# Substitutions in a minibinder against an MmcQ-like protein

Target, an MmcQ-like protein or one domain of it: MTPEKLRAFCLSFNAAVEDFPFNPETSVFKVLGKMFALTNLGARPLTVNLKCDPEDAVRLREEHEGLIIPGYHMNKRHWNTVTVDGQLPDRLVKELIEDSYDLVAAGLPRAERLRLDRA

Starting minibinder, 92 residues: SDAIVDEVSKLKGEDAIDILSFAIGQKAEKAAKEKDPKEKERLFESIVELIRIVYERIPPEDFKDFEAMKSSEVFDEESKKVVREAFEKVAQ

In silico complex, binder last:
């Protein structure tokens, strides 16, 4: 998966937007103000920080040692850093991005979830 | 002055931790490499401020997970020192 495909996939989700709250090189993908993905699209190797169910996060790190690691500078309970260099199947990377979006969207207040349905 | 403060003002609980923890980590790495003493001090004070904000916004049961960044293997030794010193400053 290329940086361009990674960006496009993150933006394909309902109401997804890109923001740069830290610096111009760090893309933060948000749904209604909440971050679900963070990446430096120019960095090599390409990685993406994704929110994950805590038990799934531990399992994924064990199954994919060196490719899925505790979230870089993020809460290790809830975030993983996923390597996007072709070693992990693109289908798995997309599934993990979707899971992150779904977790974040499910955690929105009811009023914001209703706005998401109308978008 | 800092875009992070604007971002945090819109966030609740766990989401504030995610943003602030990433910002603390990036600033610590920058401070560790900074050669200008005035800029290094500005970065350090910004880190201290961000740590205080996290403590104000998270429940006590999350303190250990947050404080684990002090020993994170992601940091080189100089960045780790900056983070530890900032946590010590907050504790005083």
């Amino acid at each position: 998966m290329t940086p361009e495909k990674l960006r496009a996939f993150c933006l394909s989700f309902n109401a997804a937007v890109e923001d740069f709250p830290f610096n111009p090189e760090t893309s933060v993908f948000k749904v209604l103000g909440k971050m679900f993905a963070l990446t430096n699209l120019g960095a090599r190797p390409l990685t993406v920080n994704l929110k994950c169910d805590p038990e799934d996060a531990v399992r994924l790190r064990e199954e994919h040692e060196g490719l899925i690691i505790p979230g870089y500078h993020m809460n290790k309970r809830h975030w993983n850093t996923v390597t996007v260099d072709g070693q992990l199947p693109d289908r798995l990377v997309k599934e993990l991005i979707e899971d992150s979006y779904d977790l974040v969207a499910a955690g929105l207040p009811r009023a914001e979830r209703l706005r998401l349905d109308r978008a | 002055s800092d875009a992070i403060v604007d971002e945090v003002s819109k966030l609740k609980g766990e989401d504030a931790i995610d943003i602030l923890s990433f910002a603390i980590g990036q600033k610590a790495e920058k401070a560790a490499k900074e050669k200008d003493p005035k800029e290094k001090e500005r970065l350090f004070e910004s880190i201290v401020e961000l740590i205080r904000i996290v403590y104000e916004r998270i429940p006590p049961e999350d303190f250990k997970d947050f404080e684990a960044m002090k020993s994170s293997e992601v940091f080189d030794e100089e960045s780790k020192k900056v983070v530890r010193e900032a946590f010590e400053k907050v504790a005083q």

The site combined target strand residues, including Lys34, Met35, Leu38, Lys51 and Trp79, with loop residues around Phe22 and from Gly71 to Arg77. The binder met it mainly through helix 2, flanked by helix 1 and a loop carrying positions 74 and 75. All structures and binding effects here were inferred by computation, not observed. Each step started from the best design so far, called the working design.

## Step 1: p.Leu11Gln

Binder Leu11, in a loop, only grazed target Gly33. Predicted binding of the p.Leu11Gln variant was on a par with the working design. The glutamine hydrogen-bonded to target Lys34 and the Gly33 backbone, but such bonds may have done little more than replace bonds to water. Leucine stayed.

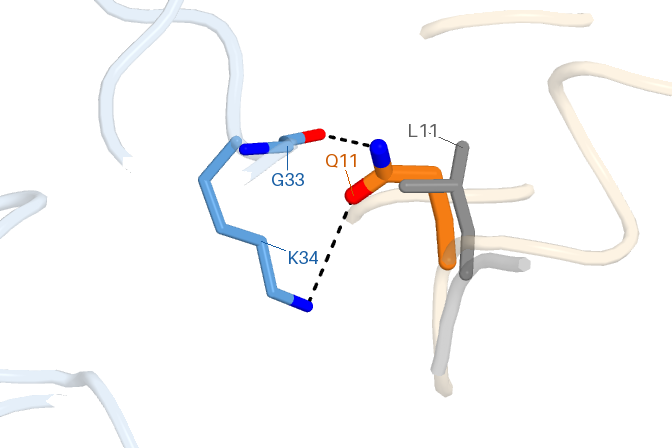
Close-up of p.Leu11Gln, with the old side chain in gray, the new one in orange, and target Gly33 and Lys34 in blue. These views use one predicted model apiece and draw its polar contacts as dashes; some don't hold up in repeat predictions, and the text doesn't count them.

## Step 2: p.Glu7Gly

In binder helix 1, Glu7 rested against target Pro21 and formed a salt bridge with target Lys30, close to the like-charged Asp19. The modelled interface for p.Glu7Gly was likely worse than that of the working design. The variant could not be placed reliably, so its contacts were unknown. Losing the side chain and loosening the helix may both have mattered. Glutamate stayed.

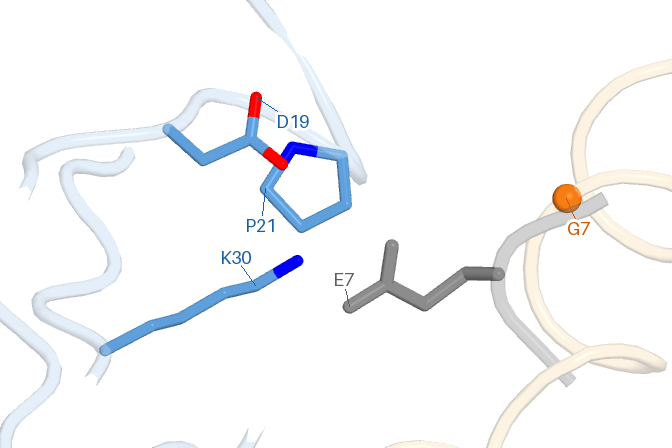
The p.Glu7Gly variant laid onto the earlier design's pose, with target Asp19, Pro21 and Lys30.

## Step 3: p.Val74Asp

The binder's loop residue Val74 lay against target Tyr72. Introduced into the binder, p.Val74Asp improved the predicted affinity. Aspartate kept that contact, reached target His73, hydrogen-bonded to its backbone and formed a salt bridge with target Lys76. A short acidic side chain probably engaged polar partners that valine could not. The substitution was carried forward.

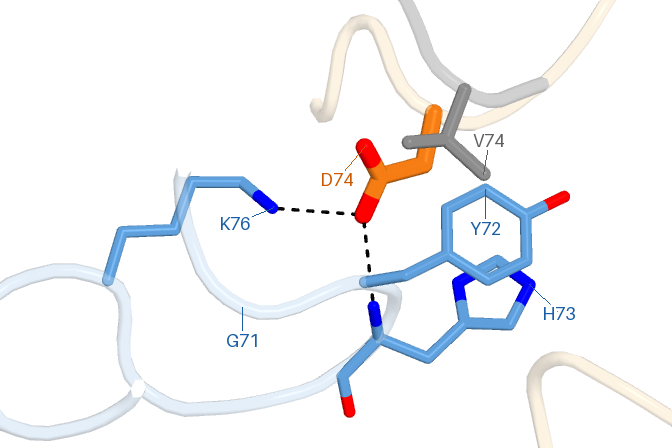
Close-up of p.Val74Asp with target Gly71, Tyr72, His73 and Lys76.

## Step 4: p.Phe75Leu

Next along the binder loop, Phe75 leaned on target His73. For p.Phe75Leu, computed binding showed a loss relative to the working design. Leucine still met His73, but binder Glu29 and Asp74 no longer packed against it, suggesting that the ring helped organize these neighbors in this design. Phenylalanine was retained.

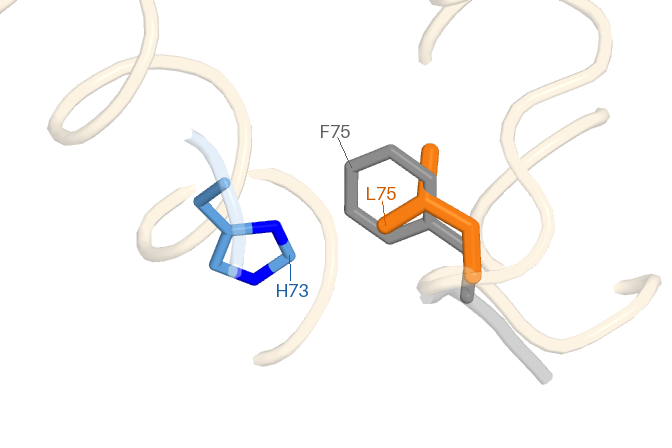
Close-up of p.Phe75Leu beside target His73.

## Step 5: p.Ile19Ala and p.Gln26Asp

In binder helix 2, Ile19 packed against target Phe22 and Met35, while Gln26 at this stage only skimmed target Phe22, Asn23, Thr26 and His73. With p.Ile19Ala and p.Gln26Asp, the interface was predicted to be far better than the working design's. Alanine kept both hydrophobic partners, and aspartate hydrogen-bonded to Asn23. Shorter side chains may have let the helix seat more comfortably, although neither substitution was tested alone. Both were carried forward.

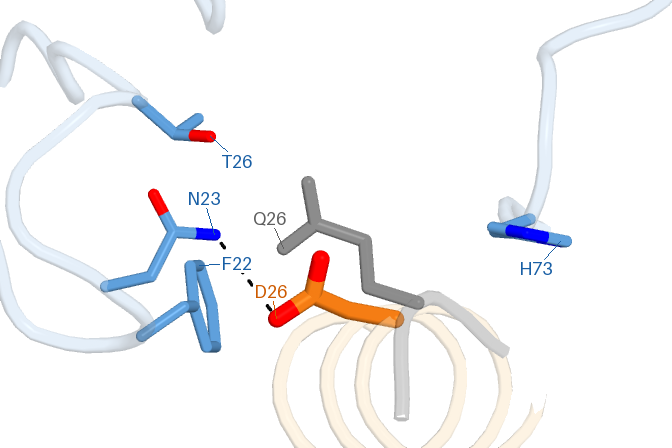
Close-up of p.Gln26Asp with target Phe22, Asn23, Thr26 and His73.

## Step 6: p.Glu14Asp

Glu14, in binder helix 2, formed a salt bridge with target Lys51 and both packed against and hydrogen-bonded to target His78. Introducing p.Glu14Asp severely compromised the expected affinity. Aspartate scarcely reached Lys51, and the salt bridges from binder Glu7 and Asp15 to target Lys30 and Lys34 also disappeared. The charge was unchanged, so the reach of glutamate's extra methylene was probably what counted. Glu14 stayed.

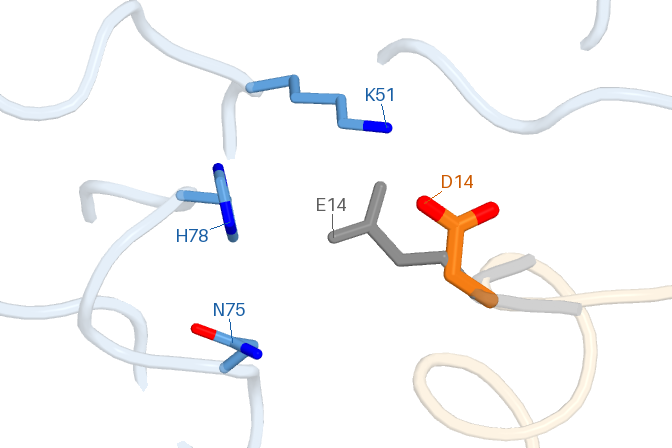
Close-up of p.Glu14Asp with target Lys51, Asn75 and His78.

## Step 7: p.Asp18Ala and p.Lys30Ile

On binder helix 2, Asp18 sat against target Met74 and Trp79 and hydrogen-bonded to the latter, while binder Lys30 brushed target Asn23 and Glu25. Modelled binding with p.Asp18Ala and p.Lys30Ile showed a large loss relative to the working design. Both new side chains made only faint contact, and gains elsewhere, including a salt bridge from binder Asp15 to target Lys51, did not compensate. Losing the bond to Trp79 was the likelier cause, though the pair was not separated. Neither was kept.

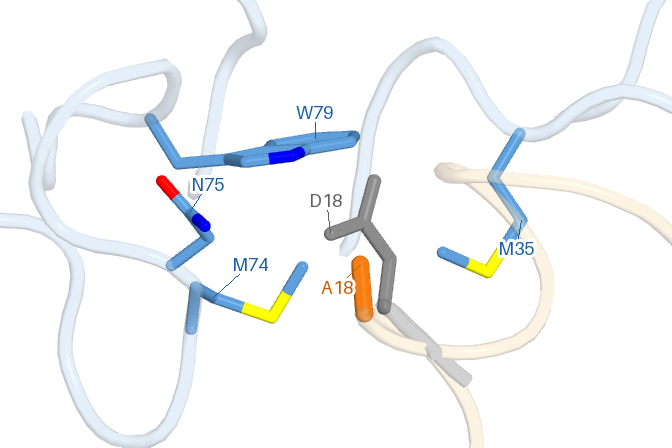
Close-up of p.Asp18Ala with target Met35, Met74, Asn75 and Trp79.

## Step 8: p.Asp26Leu and p.Asp74Arg

Binder Asp26 hydrogen-bonded to target Asn23, and binder Asp74 engaged target Tyr72, His73 and Lys76. The computed interface for p.Asp26Leu with p.Asp74Arg was likely far worse than the working design's. Leucine traded the hydrogen bond for packing against target Phe22. Arginine lay along target Ile69, Tyr72 and Thr81, bonding to Thr81 and the Pro70 backbone. The Lys76 salt bridge was gone, as were those of binder Glu7 and Asp15. A positive charge near Lys76 was plausibly unfavorable, but either substitution could have contributed. Both aspartates stayed.

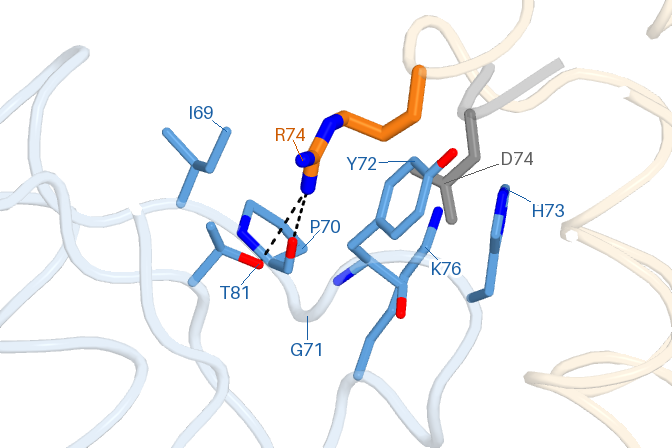
Close-up of p.Asp74Arg with target residues including Ile69, Pro70, Tyr72, Lys76 and Thr81.

## Step 9: p.Glu7Arg

Binder Glu7 still touched target Pro21 and paired with target Lys30, near Asp19. Placed in the binder, p.Glu7Arg lowered the predicted affinity. Arginine kept the Pro21 contact and bridged to Asp19 instead, while binder Glu14 lost its hydrogen bond to target His78. Together with the glycine result, this suggested that pairing with Lys30 was worth more than relieving repulsion from Asp19. The substitution was dropped.

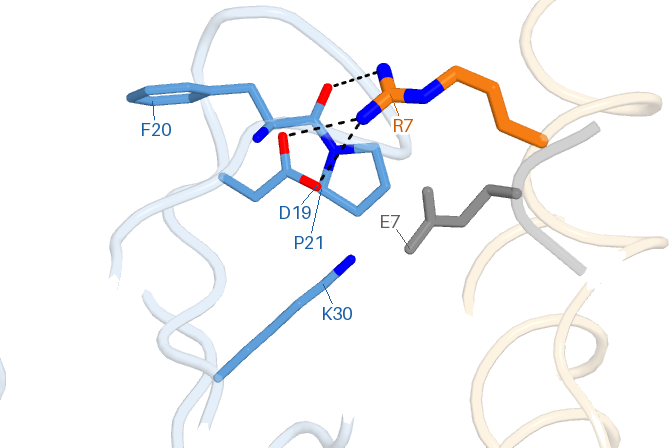
Close-up of p.Glu7Arg with target Asp19, Phe20, Pro21 and Lys30.

## Step 10: p.Ile17Phe and p.Glu29Val

In binder helix 2, Ile17 had no lasting target contact, whereas Glu29 packed against and hydrogen-bonded to target Tyr72 and His73. Predicted binding with p.Ile17Phe and p.Glu29Val showed a gain over the working design. Phenylalanine reached target Asn75, while valine only grazed Tyr72 and His73. Binder Glu14 lost its bond to target His78, and binder Asp74 its packing against His73. The new aromatic contact may have outweighed these losses, or the Glu29 bonds may have been worth little. Both substitutions were carried forward, their separate contributions unknown.

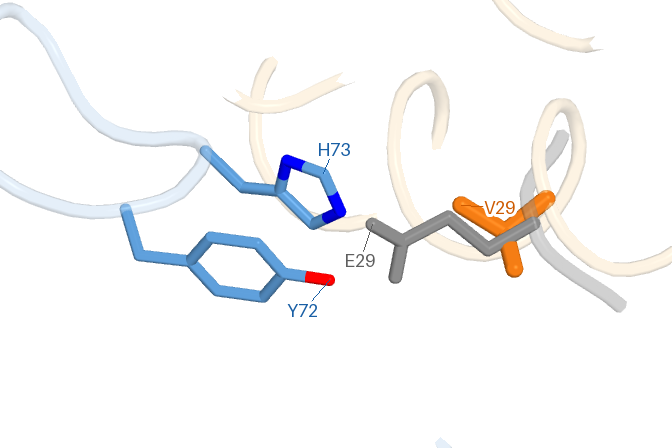
Close-up of p.Glu29Val with target Tyr72 and His73.

## Step 11: p.Asp15Glu and p.Ala19Val

Along binder helix 2, Asp15 lay against target Lys34 in a salt bridge, and Ala19 touched target Phe22. The modelled interface for p.Asp15Glu with p.Ala19Val was likely about equal to the working design's. Glutamate preserved the bridge, and valine contacted target Met35 as well as Phe22. Both positions seemed to tolerate modest growth, unless opposing effects cancelled. Neither substitution was adopted.

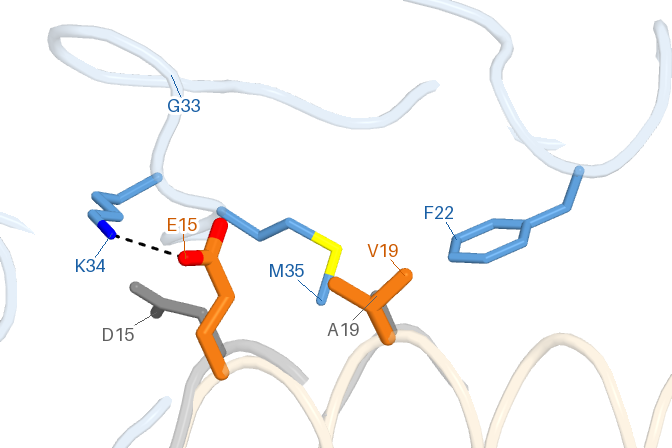
Close-up of p.Ala19Val and p.Asp15Glu with target Phe22, Gly33, Lys34 and Met35.

## Step 12: p.Ser21Ala and p.Ser71Thr

Binder Ser21, in helix 2, lightly touched target His73, and binder Ser71, in helix 4, had no consistent target partner. Introduced together, p.Ser21Ala and p.Ser71Thr conserved the expected affinity. Alanine settled against target Met74, while threonine remained unengaged. One methyl contact was probably too little to matter. Both serines stayed.

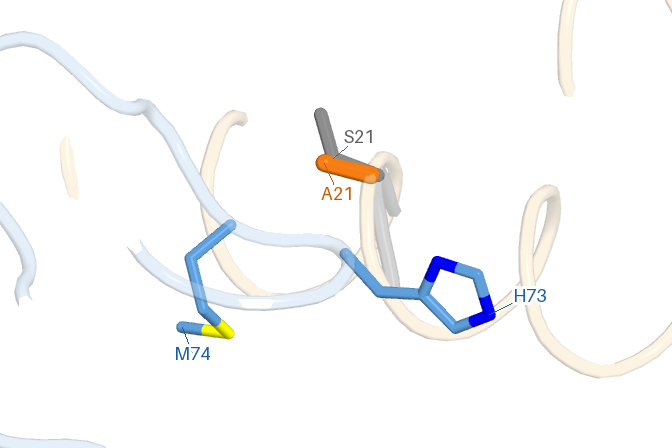
Close-up of p.Ser21Ala with target His73 and Met74.

## Step 13: p.Val29Asp and p.Lys33Ala

In binder helix 2, Val29 skimmed target Tyr72 and His73, and Lys33 made no persistent contact. Computed binding with p.Val29Asp and p.Lys33Ala was level with the working design. Aspartate restored hydrogen bonds to both target residues, and further bonds appeared elsewhere, while alanine found no partner. The cost of stripping water from a carboxylate may have offset its bonds, consistent with Glu29 having been dispensable. The working design was unchanged.

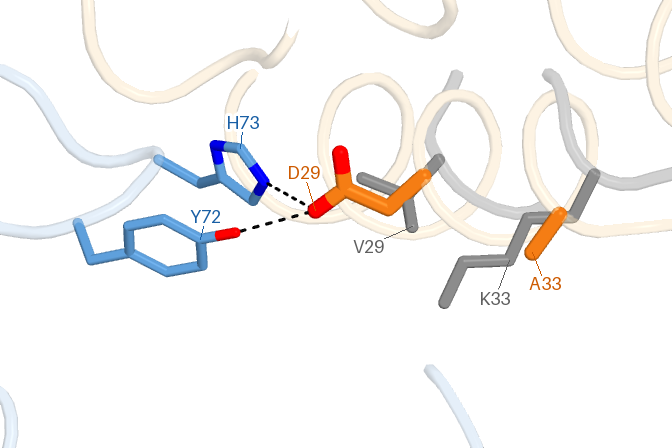
Close-up of p.Val29Asp and p.Lys33Ala with target Tyr72 and His73.

## Step 14: p.Leu20Gly

Leu20, in binder helix 2, had no stable contact with the target. The predicted interface for p.Leu20Gly was likely better than that of the working design. Glycine made no stable contact either, but binder Ile4 gained packing against target Pro21, and binder Ser21 hydrogen-bonded to the target His73 backbone. A small shift of the helices was possible, though contacts at position 20 explained nothing. The substitution was carried forward.

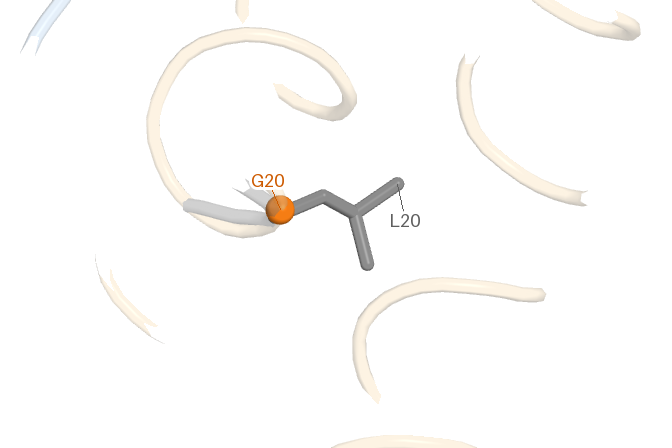
Close-up of p.Leu20Gly, with no target residue near enough to be drawn.

## Step 15: p.Gly25Tyr

Gly25, in binder helix 2, made only glancing contact with target His73. Introducing p.Gly25Tyr compromised the modelled affinity. Tyrosine pressed against His73, and binder Ser21 lost its bond to that residue's backbone. Binder Asp18 exchanged contact with target Met74 for a salt bridge to Lys51, and binder Ala19 moved from target Phe22 to Met35. The bulky ring probably displaced the helix. Glycine stayed.

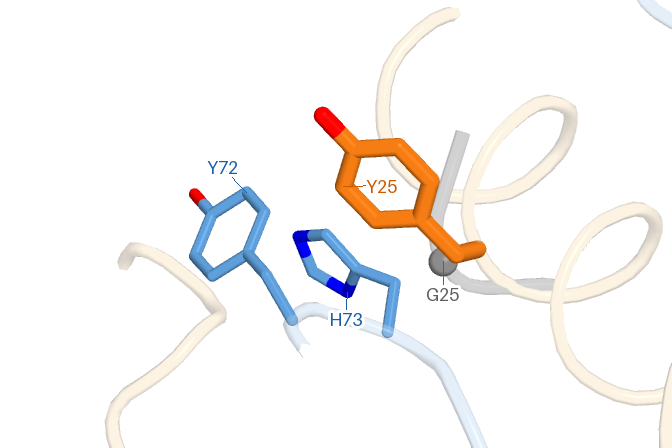
Close-up of p.Gly25Tyr with target Tyr72 and His73.

## Step 16: p.Phe75Leu

Binder Phe75 still rested on target His73, in a design that had changed since step 4. This time, predicted binding of p.Phe75Leu was on a par with the working design. Leucine hardly touched His73. The packing by binder Glu29 and Asp74 that it had disrupted earlier was already absent, which may explain why the ring mattered less. Phenylalanine was retained.

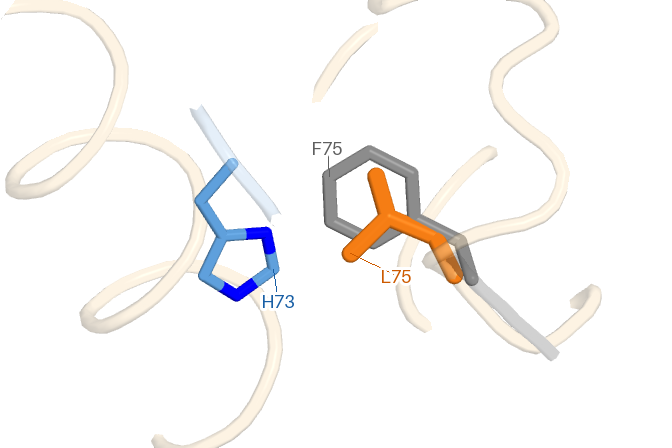
Close-up of p.Phe75Leu with target His73.

## The resulting design and the target's preferences

The best design came from step 14 and was predicted to bind far better than the start. It carried p.Ile17Phe, p.Ile19Ala, p.Leu20Gly, p.Gln26Asp, p.Glu29Val and p.Val74Asp.

Final sequence: SDAIVDEVSKLKGEDAFDAGSFAIGDKAVKAAKEKDPKEKERLFESIVELIRIVYERIPPEDFKDFEAMKSSEDFDEESKKVVREAFEKVAQ

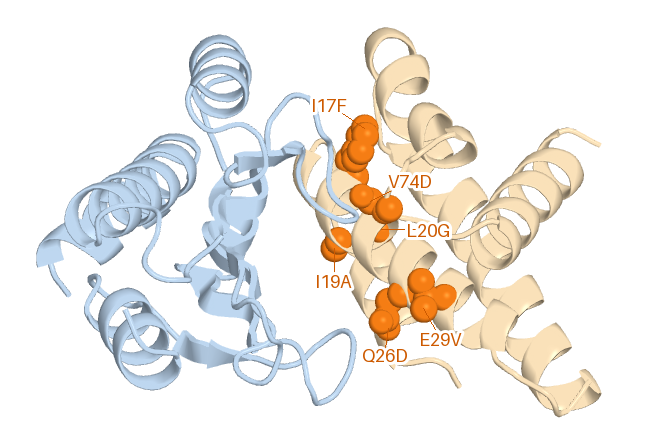
The whole final complex, with the target in pale blue, the binder in pale orange and side chains that differ from the start as orange spheres.

The predictions favored a helix with a hydrophobic center flanked by acidic side chains. Binder Phe22, never varied, lay among target Phe22, Thr26, Leu38, His73 and Met74 and shared a backbone hydrogen bond with His73. Binder Ile4, Ala19 and Ala23 covered target Phe22. Around them, binder Glu14, Asp15, Asp65 and Asp74 paired with target Lys51, Lys34, Arg77 and Lys76, respectively. Binder Asp18, Ser21 and Asp26 hydrogen-bonded to target Trp79, the His73 backbone and Asn23.

Single substitutions in the binder supported glutamate at 7 and 14, aspartate at 74, and glycine at 20 and 25, while the value of Phe75 depended on its surroundings. Support for Phe17, Asp18, a small residue at 19, Asp26 and Val29 came only from paired substitutions.

The predictions disfavored shortening binder Glu14, removing or reversing the charge at 7, and placing a bulky ring at 25, as well as the pairs that removed Asp18 or both Asp26 and Asp74. Extra hydrogen bonds at 11 and 29 brought no evident benefit. Overall, they favored acids of suitable length opposite the target's basic residues, and compact side chains where helix 2 passed close to the target's loops.